Engineer: An arginine on one of the target's strands stands out at this site, with several antibody side chains gathered around it. The target is a STAS domain-containing protein from unclassified Candidatus Rokubacteria, possibly just one domain of it: MLRIEPVETSIGDCVLRLEGEVVGPWVAEIRRSCDQALATGARLTLELTDVTFIDRAGVELFRQLMRAGVVVVNCSPFLQTQLGT

The starting antibody Fv is: VH: EVQLEESGPELVRPGTSVKISCKASGYTFTSRGIGWVKQRPGHGFEWIGDIVPRNGQTTNNEKFRGKAILTADTSSSTAYMQLSSLTSEDSAVYFCARSKGVSLSYAYWGQGTSVTVSS VL: DIVLTQAAFSNPVTLGASASISCRSSKSLVLSDGYIDLYWYLQKPGQSPQLLIYQASNLDSGAPDRFSGSGSGTDFTLRISRVEAEDVGVYYCAQSSYIPLTFGGGTKLEIK

Modelled complex:
Amino acid sequence: MLRIEPVETSIGDCVLRLEGEVVGPWVAEIRRSCDQALATGARLTLELTDVTFIDRAGVELFRQLMRAGVVVVNCSPFLQTQLGT
Amino acid sequence: EVQLEESGPELVRPGTSVKISCKASGYTFTSRGIGWVKQRPGHGFEWIGDIVPRNGQTTNNEKFRGKAILTADTSSSTAYMQLSSLTSEDSAVYFCARSKGVSLSYAYWGQGTSVTVSS
Amino acid sequence: DIVLTQAAFSNPVTLGASASISCRSSKSLVLSDGYIDLYWYLQKPGQSPQLLIYQASNLDSGAPDRFSGSGSGTDFTLRISRVEAEDVGVYYCAQSSYIPLTFGGGTKLEIK
């Protein structure tokens, strides 16, 4: 199960807090949420503090996001290795 | 509205270097990466790389290793590409571009900078 | 690197007729989550590229609604329902599913 929670921020900044496992259909949900946030012109940050697992599709999505200018923070050491950060 | 304004045309000699600027306006400069794309006459497009101004991270096409260096100055909202050791193969129009969404699907393009390398 | 191959038109296109442009990828562009990072651009003479279609089938807000995109896997099509004089230019498909980003060779649309 995954939760995607917007965190209240200043104008022009958006933070999405992720909690749980990034697997299966949840990868597509994260992509949609990020596309919506990016469409507003906001600077996007993803907080992975309580993310326990990311499948292969999720790793590829986060790599795409980071290449597009999205910052990913609060990864566990294991996830940092998977994402190449 | 998002605007990317590139520096003017360059006529340069082989073996020299050139630095192209891309000034961004109409959005938060640090919210997105800036890509660079080469177009030669009669040829298609070649992707050079992308820079994330927020942290200076680059993603580079291996074919341009040692040829192109991407930088950004957040205080002036300007991205730069430096081309070194110029040859006739570097004569092209160079575009800067910004993505729209998650992927590097470039939706906003500069007007292009013509570089002509002539002996 | 992913190669995108575009066919040329056999003949110039008639004003008001429909037209289709094909793009074939050397590898499936379908991402692990089912999304496709395939785009279509139009470069009009003397201009910068204009995004028409993103993610294979989504019309960009700046593009006329007579453009549509379809396809999946390795085969993609851009369709113009009613060709207008302003549609003259070179059409490129492009992909960002894989690094490096690559572009098709272009398909020139000419009106007779």
């Amino acid at each position: 199960m995954l939760r995607i929670e917007p965190v209240e921020t200043s104008i022009g900044d958006c933070v999405l807090r992720l909690e749980g496992e990034v697997v299966g259909p949840w990868v597509a949900e994260i992509r949609r949420s990020c596309d919506q946030a990016l469409a507003t012109g906001a600077r996007l940050t993803l907080e992975l503090t309580d993310v326990t697992f990311i499948d292969r599709a999720g790793v590829e999505l986060f790599r795409q996001l980071m290449r597009a200018g999205v910052v990913v923070v609060n990864c566990s050491p294991f996830l940092q290795t998977q994402l190449g950060t | 509205e998002v605007q990317l304004e590139e520096s003017g045309p360059e006529l340069v000699r082989p073996g020299t270097s050139v630095k192209i600027s891309c000034k961004a306006s109409g959005y938060t400069f640090t919210s997105r990466g800036i890509g660079w794309v080469k177009q030669r006459p009669g040829h298609g497009f070649e992707w050079i790389g992308d820079i994330v101004p927020r942290n200076g991270q680059t993603t580079n096409n291996e074919k341009f290793r040692g040829k192109a260096i991407l930088t950004a100055d957040t205080s002036s909202s300007t991205a730069y590409m430096q081309l070194s050791s110029l040859t006739s193969e570097d004569s092209a129009v160079y575009f800067c571009a910004r993505s729209k969404g998650v992927s590097l699907s470039y939706a906003y393009w500069g007007q292009g900078t013509s570089v002509t390398v002539s002996s | 690197d992913i190669v995108l191959t575009q066919a040329a038109f056999s003949n110039p296109v008639t004003l008001g007729a429909s037209a289709s442009i094909s793009c074939r990828s050397s590898k499936s562009l379908v991402l692990s989550d089912g999304y496709i990072d395939l785009y279509w651009y139009l470069q009009k003479p003397g201009q910068s590229p204009q995004l028409l279609i993103y993610q294979a089938s989504n019309l960009d807000s700046g593009a006329p609604d007579r453009f549509s995109g379809s396809g999946s896997g390795t085969d993609f099509t851009l369709r113009i329902s009613r060709v207008e004089a302003e549609d003259v230019g070179v059409y490129y498909c492009a992909q960002s599913s894989y690094i490096p980003l690559t572009f098709g060779g272009g398909t020139k649309l000419e009106i007779k």

Analyst: That is Arg43, and the site continues across neighbouring helices and loops. Every structure and binding effect here is computed, and none is measured. Numbering runs sequentially along each chain, with H: for heavy, L: for light and no prefix for the target.

Engineer: What does H:Ser99Arg do? That CDR-H3 serine has no lasting target contact.

Analyst: It comes out behind in the prediction, so the starting design remains our reference, the best so far. The arginine rests against Ala68, which may not repay the cost of accommodating a long, charged side chain.

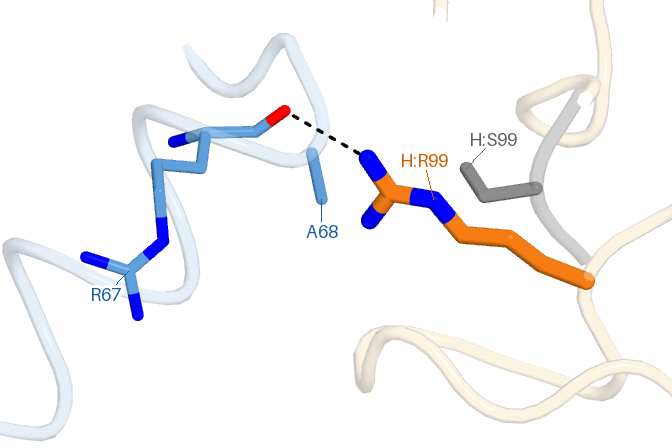
H:Ser99Arg near Arg67 and Ala68, with old side chains gray, new ones orange and target residues blue. The close-ups each come from a single predicted structure, whose polar contacts are dashed; a bond that most other predictions lack is treated as absent in the text.

Engineer: And H:Gly33Ala, in CDR-H1? The glycine makes a backbone-to-backbone hydrogen bond with Ala68.

Analyst: This candidate comes out ahead in the prediction and becomes the reference. Alanine keeps the bond and also packs against Ala68, so its methyl probably fills a small gap.

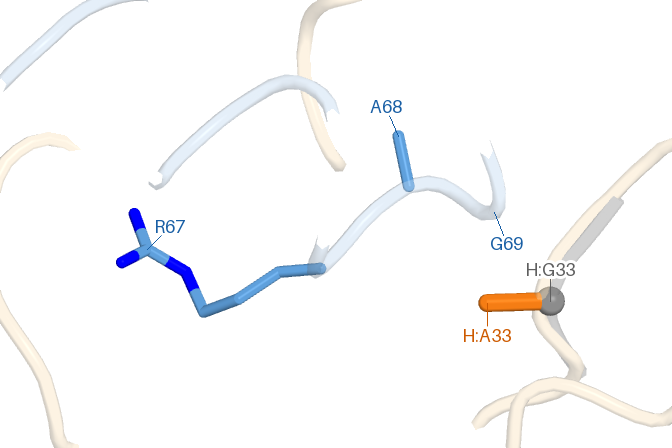
H:Gly33Ala beside Arg67, Ala68 and Gly69.

Engineer: Suppose H:Ser99Arg is paired with L:Ser96Gln. The heavy serine has no regular partner, and the CDR-L3 serine only grazes Gln64.

Analyst: The pair comes out ahead in the prediction, and both mutations join H:Ala33 in the reference. L:Gln96 forms a backbone hydrogen bond with Arg67. H:Arg99 packs against Ala68, though close to Arg67's like charge, while H:Val102 loses Cys34 and H:Leu104 loses Ala68. The arginine's earlier setback was on a different background, so neither mutation can take sole credit.

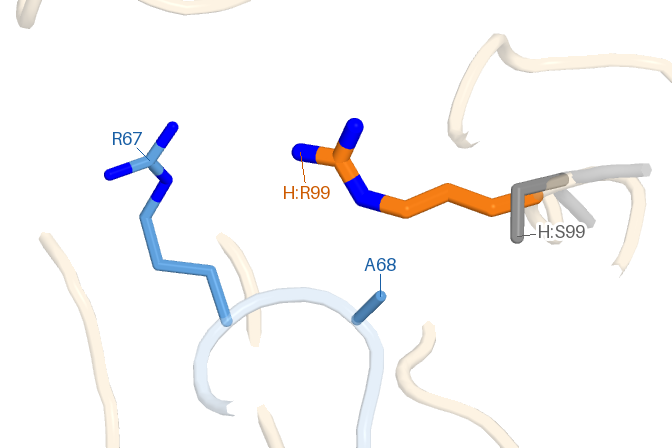
H:Ser99Arg with Arg67 and Ala68.

Engineer: What about L:Val30Leu with L:Ser32Asp, in CDR-L1? The valine stays off the target, and the serine lies against Ala57.

Analyst: They come out level in the prediction, leaving the reference unchanged. The leucine finds no partner. The aspartate keeps Ala57 and adds a salt bridge to Arg56, perhaps too exposed to water to matter.

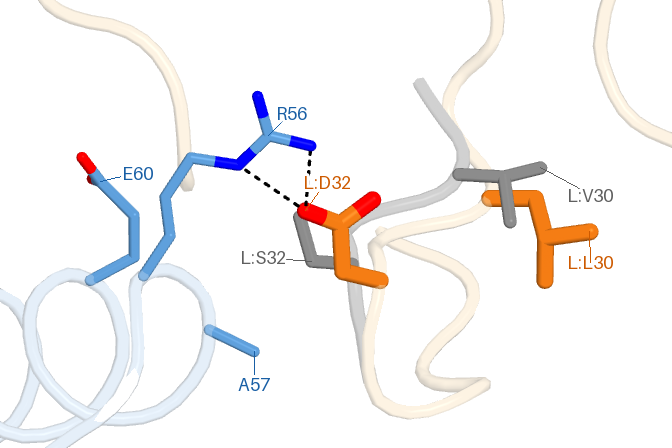
L:Ser32Asp and L:Val30Leu near Arg56, Ala57 and Glu60.

Engineer: L:Tyr35 packs against Arg31, on a target helix. How does L:Tyr35Asp fare?

Analyst: In the prediction it comes out behind. A salt bridge to Arg31 replaces the packing. That arginine already pairs with L:Asp33, so a ring lying against it is probably worth more than another negative charge.

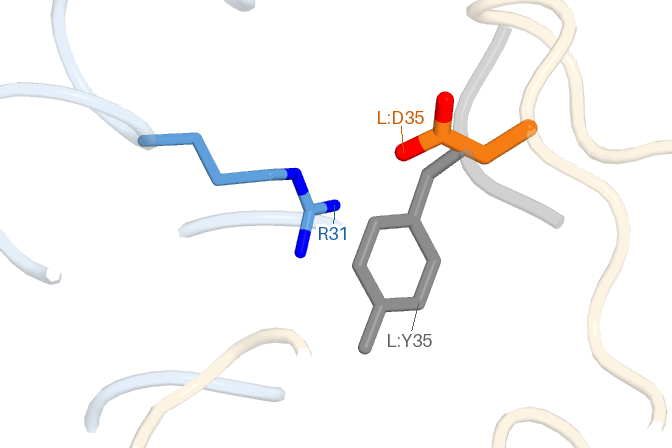
L:Tyr35Asp beside Arg31.

Engineer: Take L:Gln96Glu, where the glutamine has that backbone bond with Arg67.

Analyst: The prediction shows a tie, so glutamine stays. Glutamate only brushes Gln64 and Arg67. Elsewhere, H:Ser103 hydrogen-bonds to Arg31, L:Asp37 does so to Gln64, and L:Tyr35 reaches Ala28, possibly offsetting the lost bond.

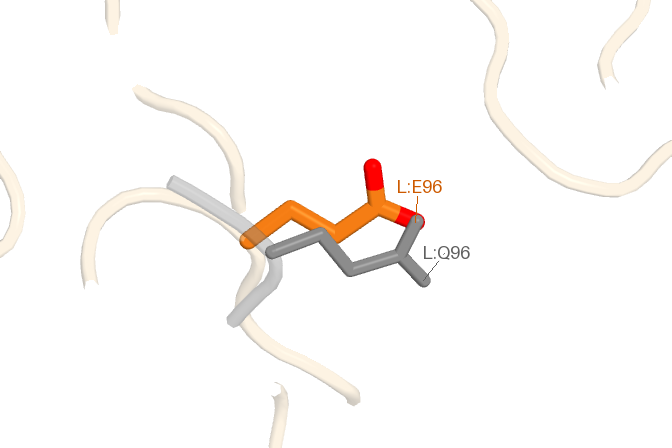
L:Gln96Glu, with no target residue close enough to draw.

Engineer: And L:Val30Leu alone, at a position with no stable contact?

Analyst: It comes out neither ahead nor behind in the prediction. L:Asp33 picks up Ala28, but the leucine still doesn't engage the target, which likely explains the indifference.

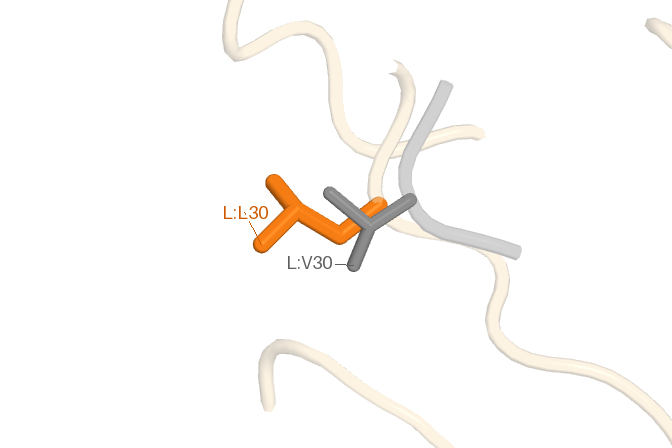
L:Val30Leu, with no target residue within drawing range.

Engineer: What if L:Val30Leu and L:Gln96Glu are combined, replacing the idle valine and the glutamine bonded to Arg67?

Analyst: The predicted result is even, and neither is kept. Leucine remains unengaged and glutamate skims Gln64 and Arg67. The H:Ser103 bond and the L:Tyr35 contact with Ala28 reappear, and L:Asp37 forms a salt bridge with Arg31. Contacts seem to be traded without net gain.

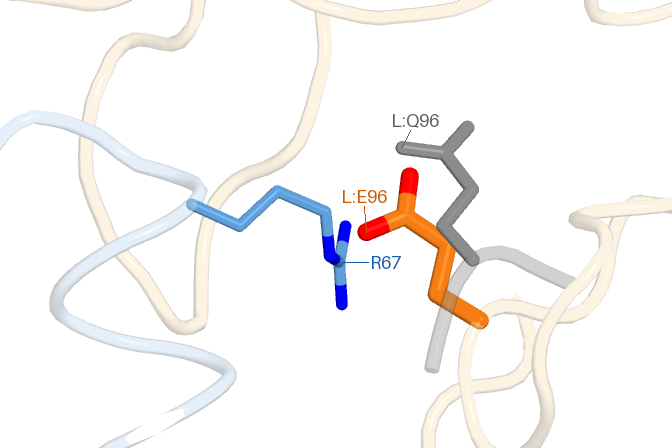
L:Gln96Glu near Arg67.

Engineer: In CDR-H3, H:Val102 hardly reaches Asp35, while H:Leu104 sits against Gln64 and Leu65. What happens with H:Val102Ile plus H:Leu104Ile?

Analyst: This candidate comes out on a par with the reference in the prediction. H:Ile102 packs against Arg31, Asp35 and Leu65, with a backbone hydrogen bond to Asp35, but H:Ile104 loses steady contact. The two effects may cancel, or both may be small.

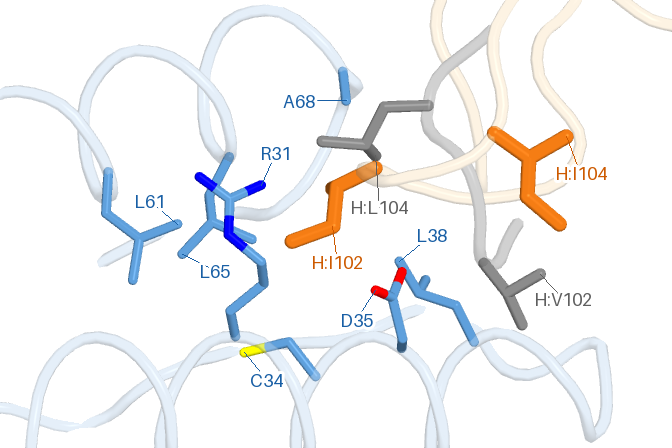
H:Val102Ile and H:Leu104Ile, with the old binder overlaid on the new pose, near Arg31, Asp35, Leu65 and Ala68.

Engineer: How about H:Leu104Tyr, replacing that same leucine against Gln64 and Leu65?

Analyst: Predicted binding holds about steady, and leucine is retained. The tyrosine makes no lasting contact, suggesting that the leucine's packing contributes little.

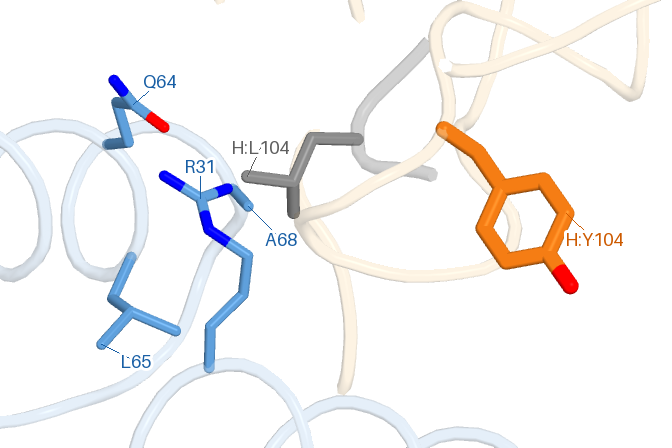
H:Leu104Tyr near Arg31, Gln64, Leu65 and Ala68.

Engineer: Consider H:Thr30Ser with L:Tyr35Pro. The threonine hydrogen-bonds to Arg43, and the tyrosine lies against Arg31.

Analyst: They come out far behind in the prediction. Both new residues keep those contacts, and a few others appear, including L:Asp37 bonding to Gln64. However, L:Asp33 loses its Val27 packing and its salt bridge to Arg31. Proline may distort CDR-L1, though the pair doesn't isolate its effect.

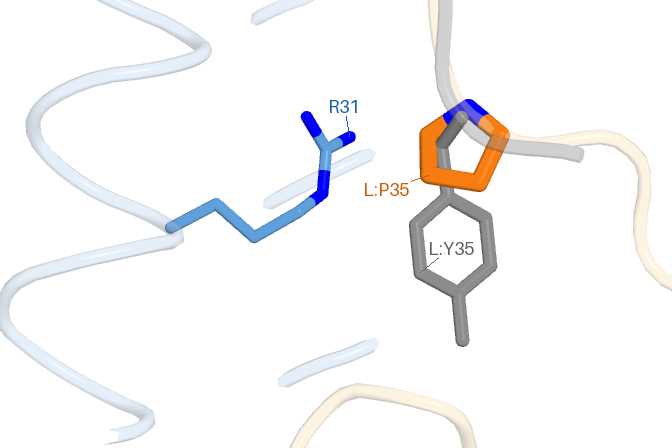
L:Tyr35Pro beside Arg31.

Engineer: What of H:Ala33Gln with H:Arg54Gly? The alanine bonds to and packs against Ala68. The CDR-H2 arginine packs against Val71 and Arg43, despite the shared charge, and hydrogen-bonds to Thr45 and the Leu44 backbone.

Analyst: The prediction has this candidate coming out far behind. Glycine keeps none of those contacts, and H:Thr30 loses Arg43. Glutamine still packs against Ala68, but exchanges that backbone bond for a bond to Arg67's backbone. Losing the hold on the strands is a plausible cause, although glutamine's bulk may contribute.

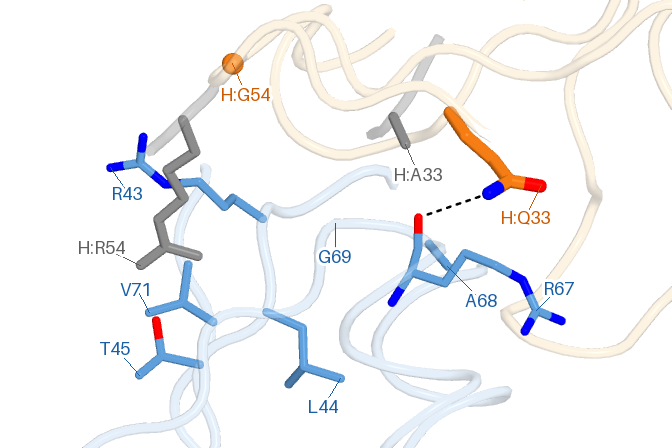
H:Ala33Gln and H:Arg54Gly with Arg43, Leu44, Thr45, Arg67, Ala68 and Val71.

Engineer: And L:Tyr35Phe, for the ring against Arg31?

Analyst: It comes out level in the prediction, so tyrosine stays. Phenylalanine packs against Arg31 too. Given the aspartate result, the ring appears to matter and the hydroxyl to be dispensable.

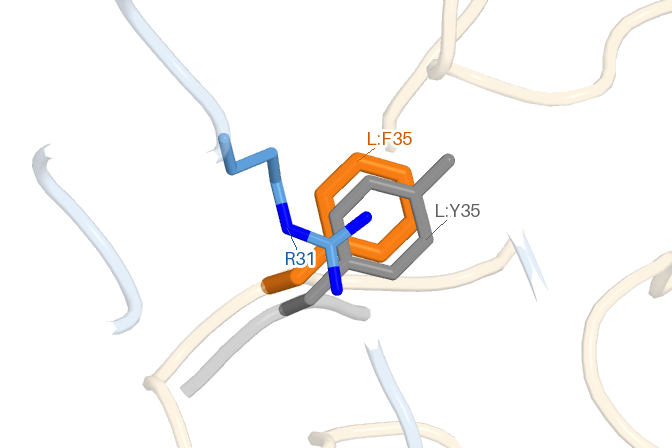
L:Tyr35Phe beside Arg31.

Engineer: What does H:Ala33Ser do to the alanine's backbone bond and packing with Ala68?

Analyst: The candidate draws even in the prediction and isn't adopted. Serine preserves both and adds a hydrogen bond to the Arg67 backbone. That bond may merely repay the cost of taking a hydroxyl out of water.

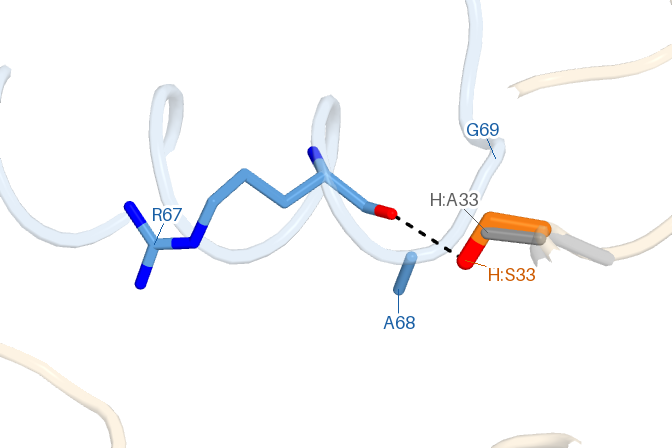
H:Ala33Ser beside Arg67, Ala68 and Gly69.

Engineer: Suppose H:Ala33Gly comes with H:Arg54Phe, changing the alanine against Ala68 and the arginine spanning Arg43, Leu44, Thr45 and Val71.

Analyst: Together they come out behind in the prediction. Glycine keeps only the backbone bond, and phenylalanine only the Val71 packing, although H:Val52 gains Arg67 and H:Val102 gains Arg31. Glycine already trailed alanine, so the reversal may explain part or all of this. The ring also cannot supply arginine's hydrogen bonds.

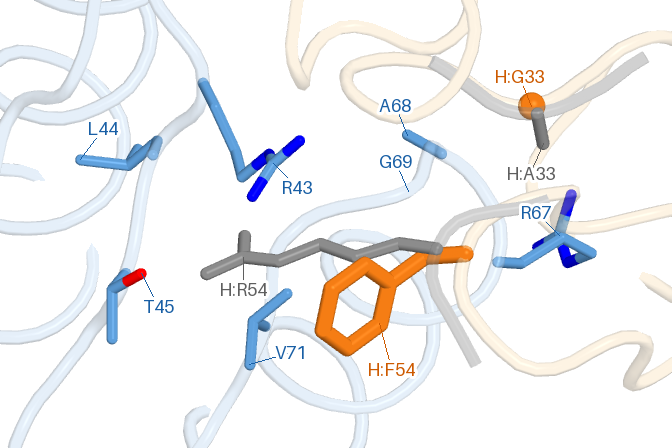
H:Arg54Phe and H:Ala33Gly with Arg43, Leu44, Thr45, Ala68 and Val71.

Engineer: H:Ser31 rests against Arg43. Where does H:Ser31Gln land?

Analyst: It comes out far behind in the prediction. Glutamine still touches Arg43, but H:Thr30 loses its hydrogen bond to that residue and H:Arg54 its packing. The longer side chain probably pushes Arg43 away from them.

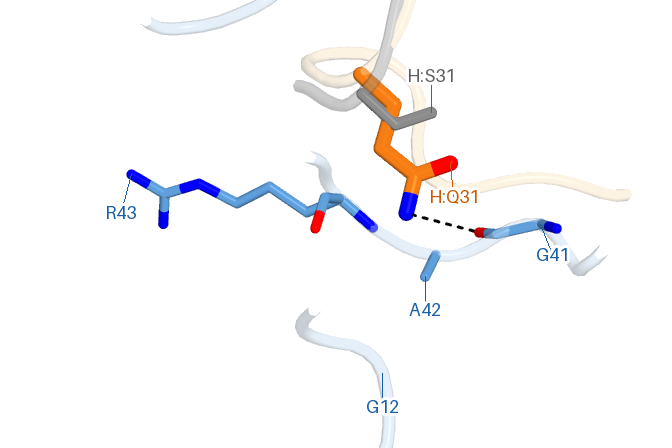
H:Ser31Gln near Gly12, Gly41, Ala42 and Arg43.

Engineer: And H:Val52Tyr, where the valine sits against Gly69 in a target loop?

Analyst: By a wide margin, it comes out behind in the prediction. Tyrosine packs against Gly69 and Val71 and bonds to the Gly69 backbone, and L:Ser32 gains a backbone bond with Glu60. Yet H:Thr59 loses Arg67. The ring may shift how the antibody sits, but the contacts don't explain so large a drop.

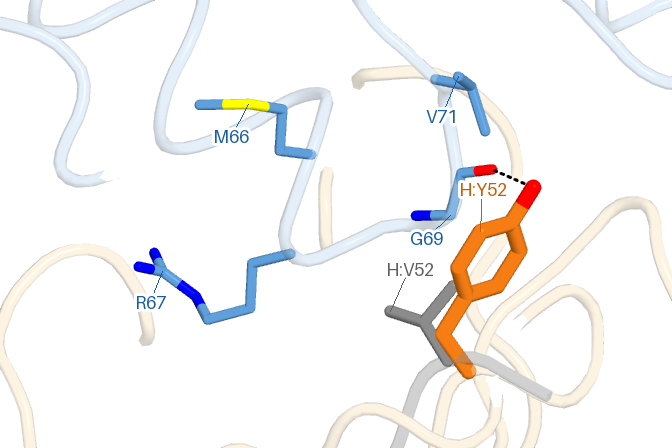
H:Val52Tyr near Met66, Arg67, Gly69 and Val71.

Engineer: How does H:Ser31Arg fare, replacing the serine against Arg43?

Analyst: This one comes out behind in the prediction. Arginine packs against Gly12 and Arg43 and bonds to the backbones of Gly12 and Gly41, which may soften the loss. As with glutamine, H:Thr30 and H:Arg54 both lose Arg43, again suggesting crowding.

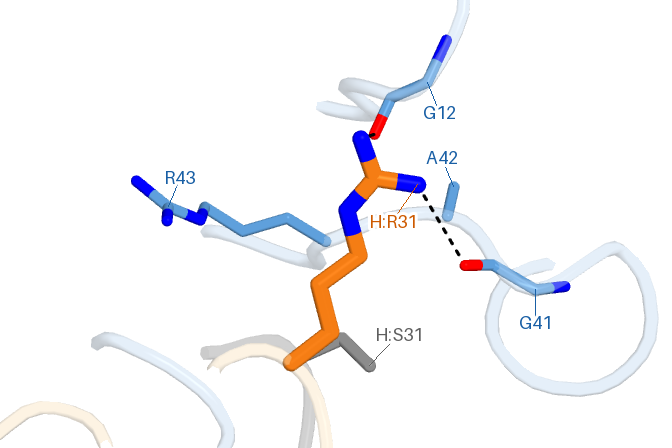
H:Ser31Arg near Gly12, Gly41, Ala42 and Arg43.

Engineer: Which design is best overall?

Analyst: The reference carrying H:Gly33Ala, H:Ser99Arg and L:Ser96Gln comes out ahead of the start in the prediction, with a confidently modelled interface. Its sequence is: VH: EVQLEESGPELVRPGTSVKISCKASGYTFTSRAIGWVKQRPGHGFEWIGDIVPRNGQTTNNEKFRGKAILTADTSSSTAYMQLSSLTSEDSAVYFCARRKGVSLSYAYWGQGTSVTVSS VL: DIVLTQAAFSNPVTLGASASISCRSSKSLVLSDGYIDLYWYLQKPGQSPQLLIYQASNLDSGAPDRFSGSGSGTDFTLRISRVEAEDVGVYYCAQQSYIPLTFGGGTKLEIK

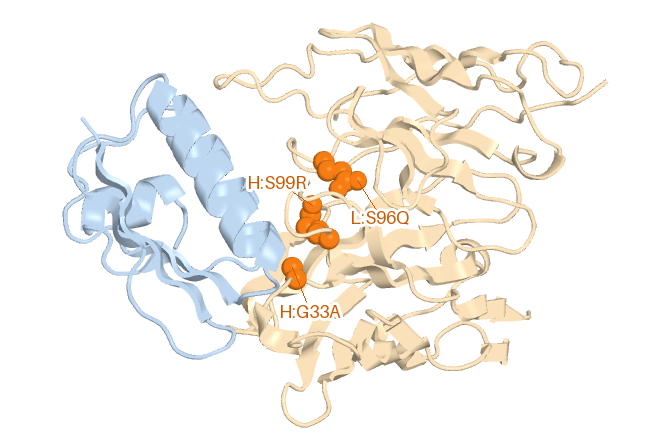
The whole final complex, with the target pale blue, the binder pale orange and side chains that differ from the start as orange spheres.

Engineer: So what does this target want from a binder?

Analyst: The predictions favor an undisturbed cluster around Arg43: a hydrogen bond from H:Thr30, a small H:Ser31, and probably H:Arg54 bonding along the strand. Near Ala68 and Gly69 they favor compact residues, alanine or serine at H:33 and valine at H:52. H:Arg99 and L:Gln96 help as a pair beside Arg67 and Ala68, with glutamate tolerated at L:96. Arg31 is best met by an aromatic ring at L:35, alongside the salt bridge from L:Asp33. L:30 and H:104 tolerate the substitutions tried.

They disfavor long side chains at H:31, tyrosine at H:52, and giving up the ring at L:35. An added hydrogen bond or salt bridge brings no dependable predicted gain, especially when it displaces existing contacts.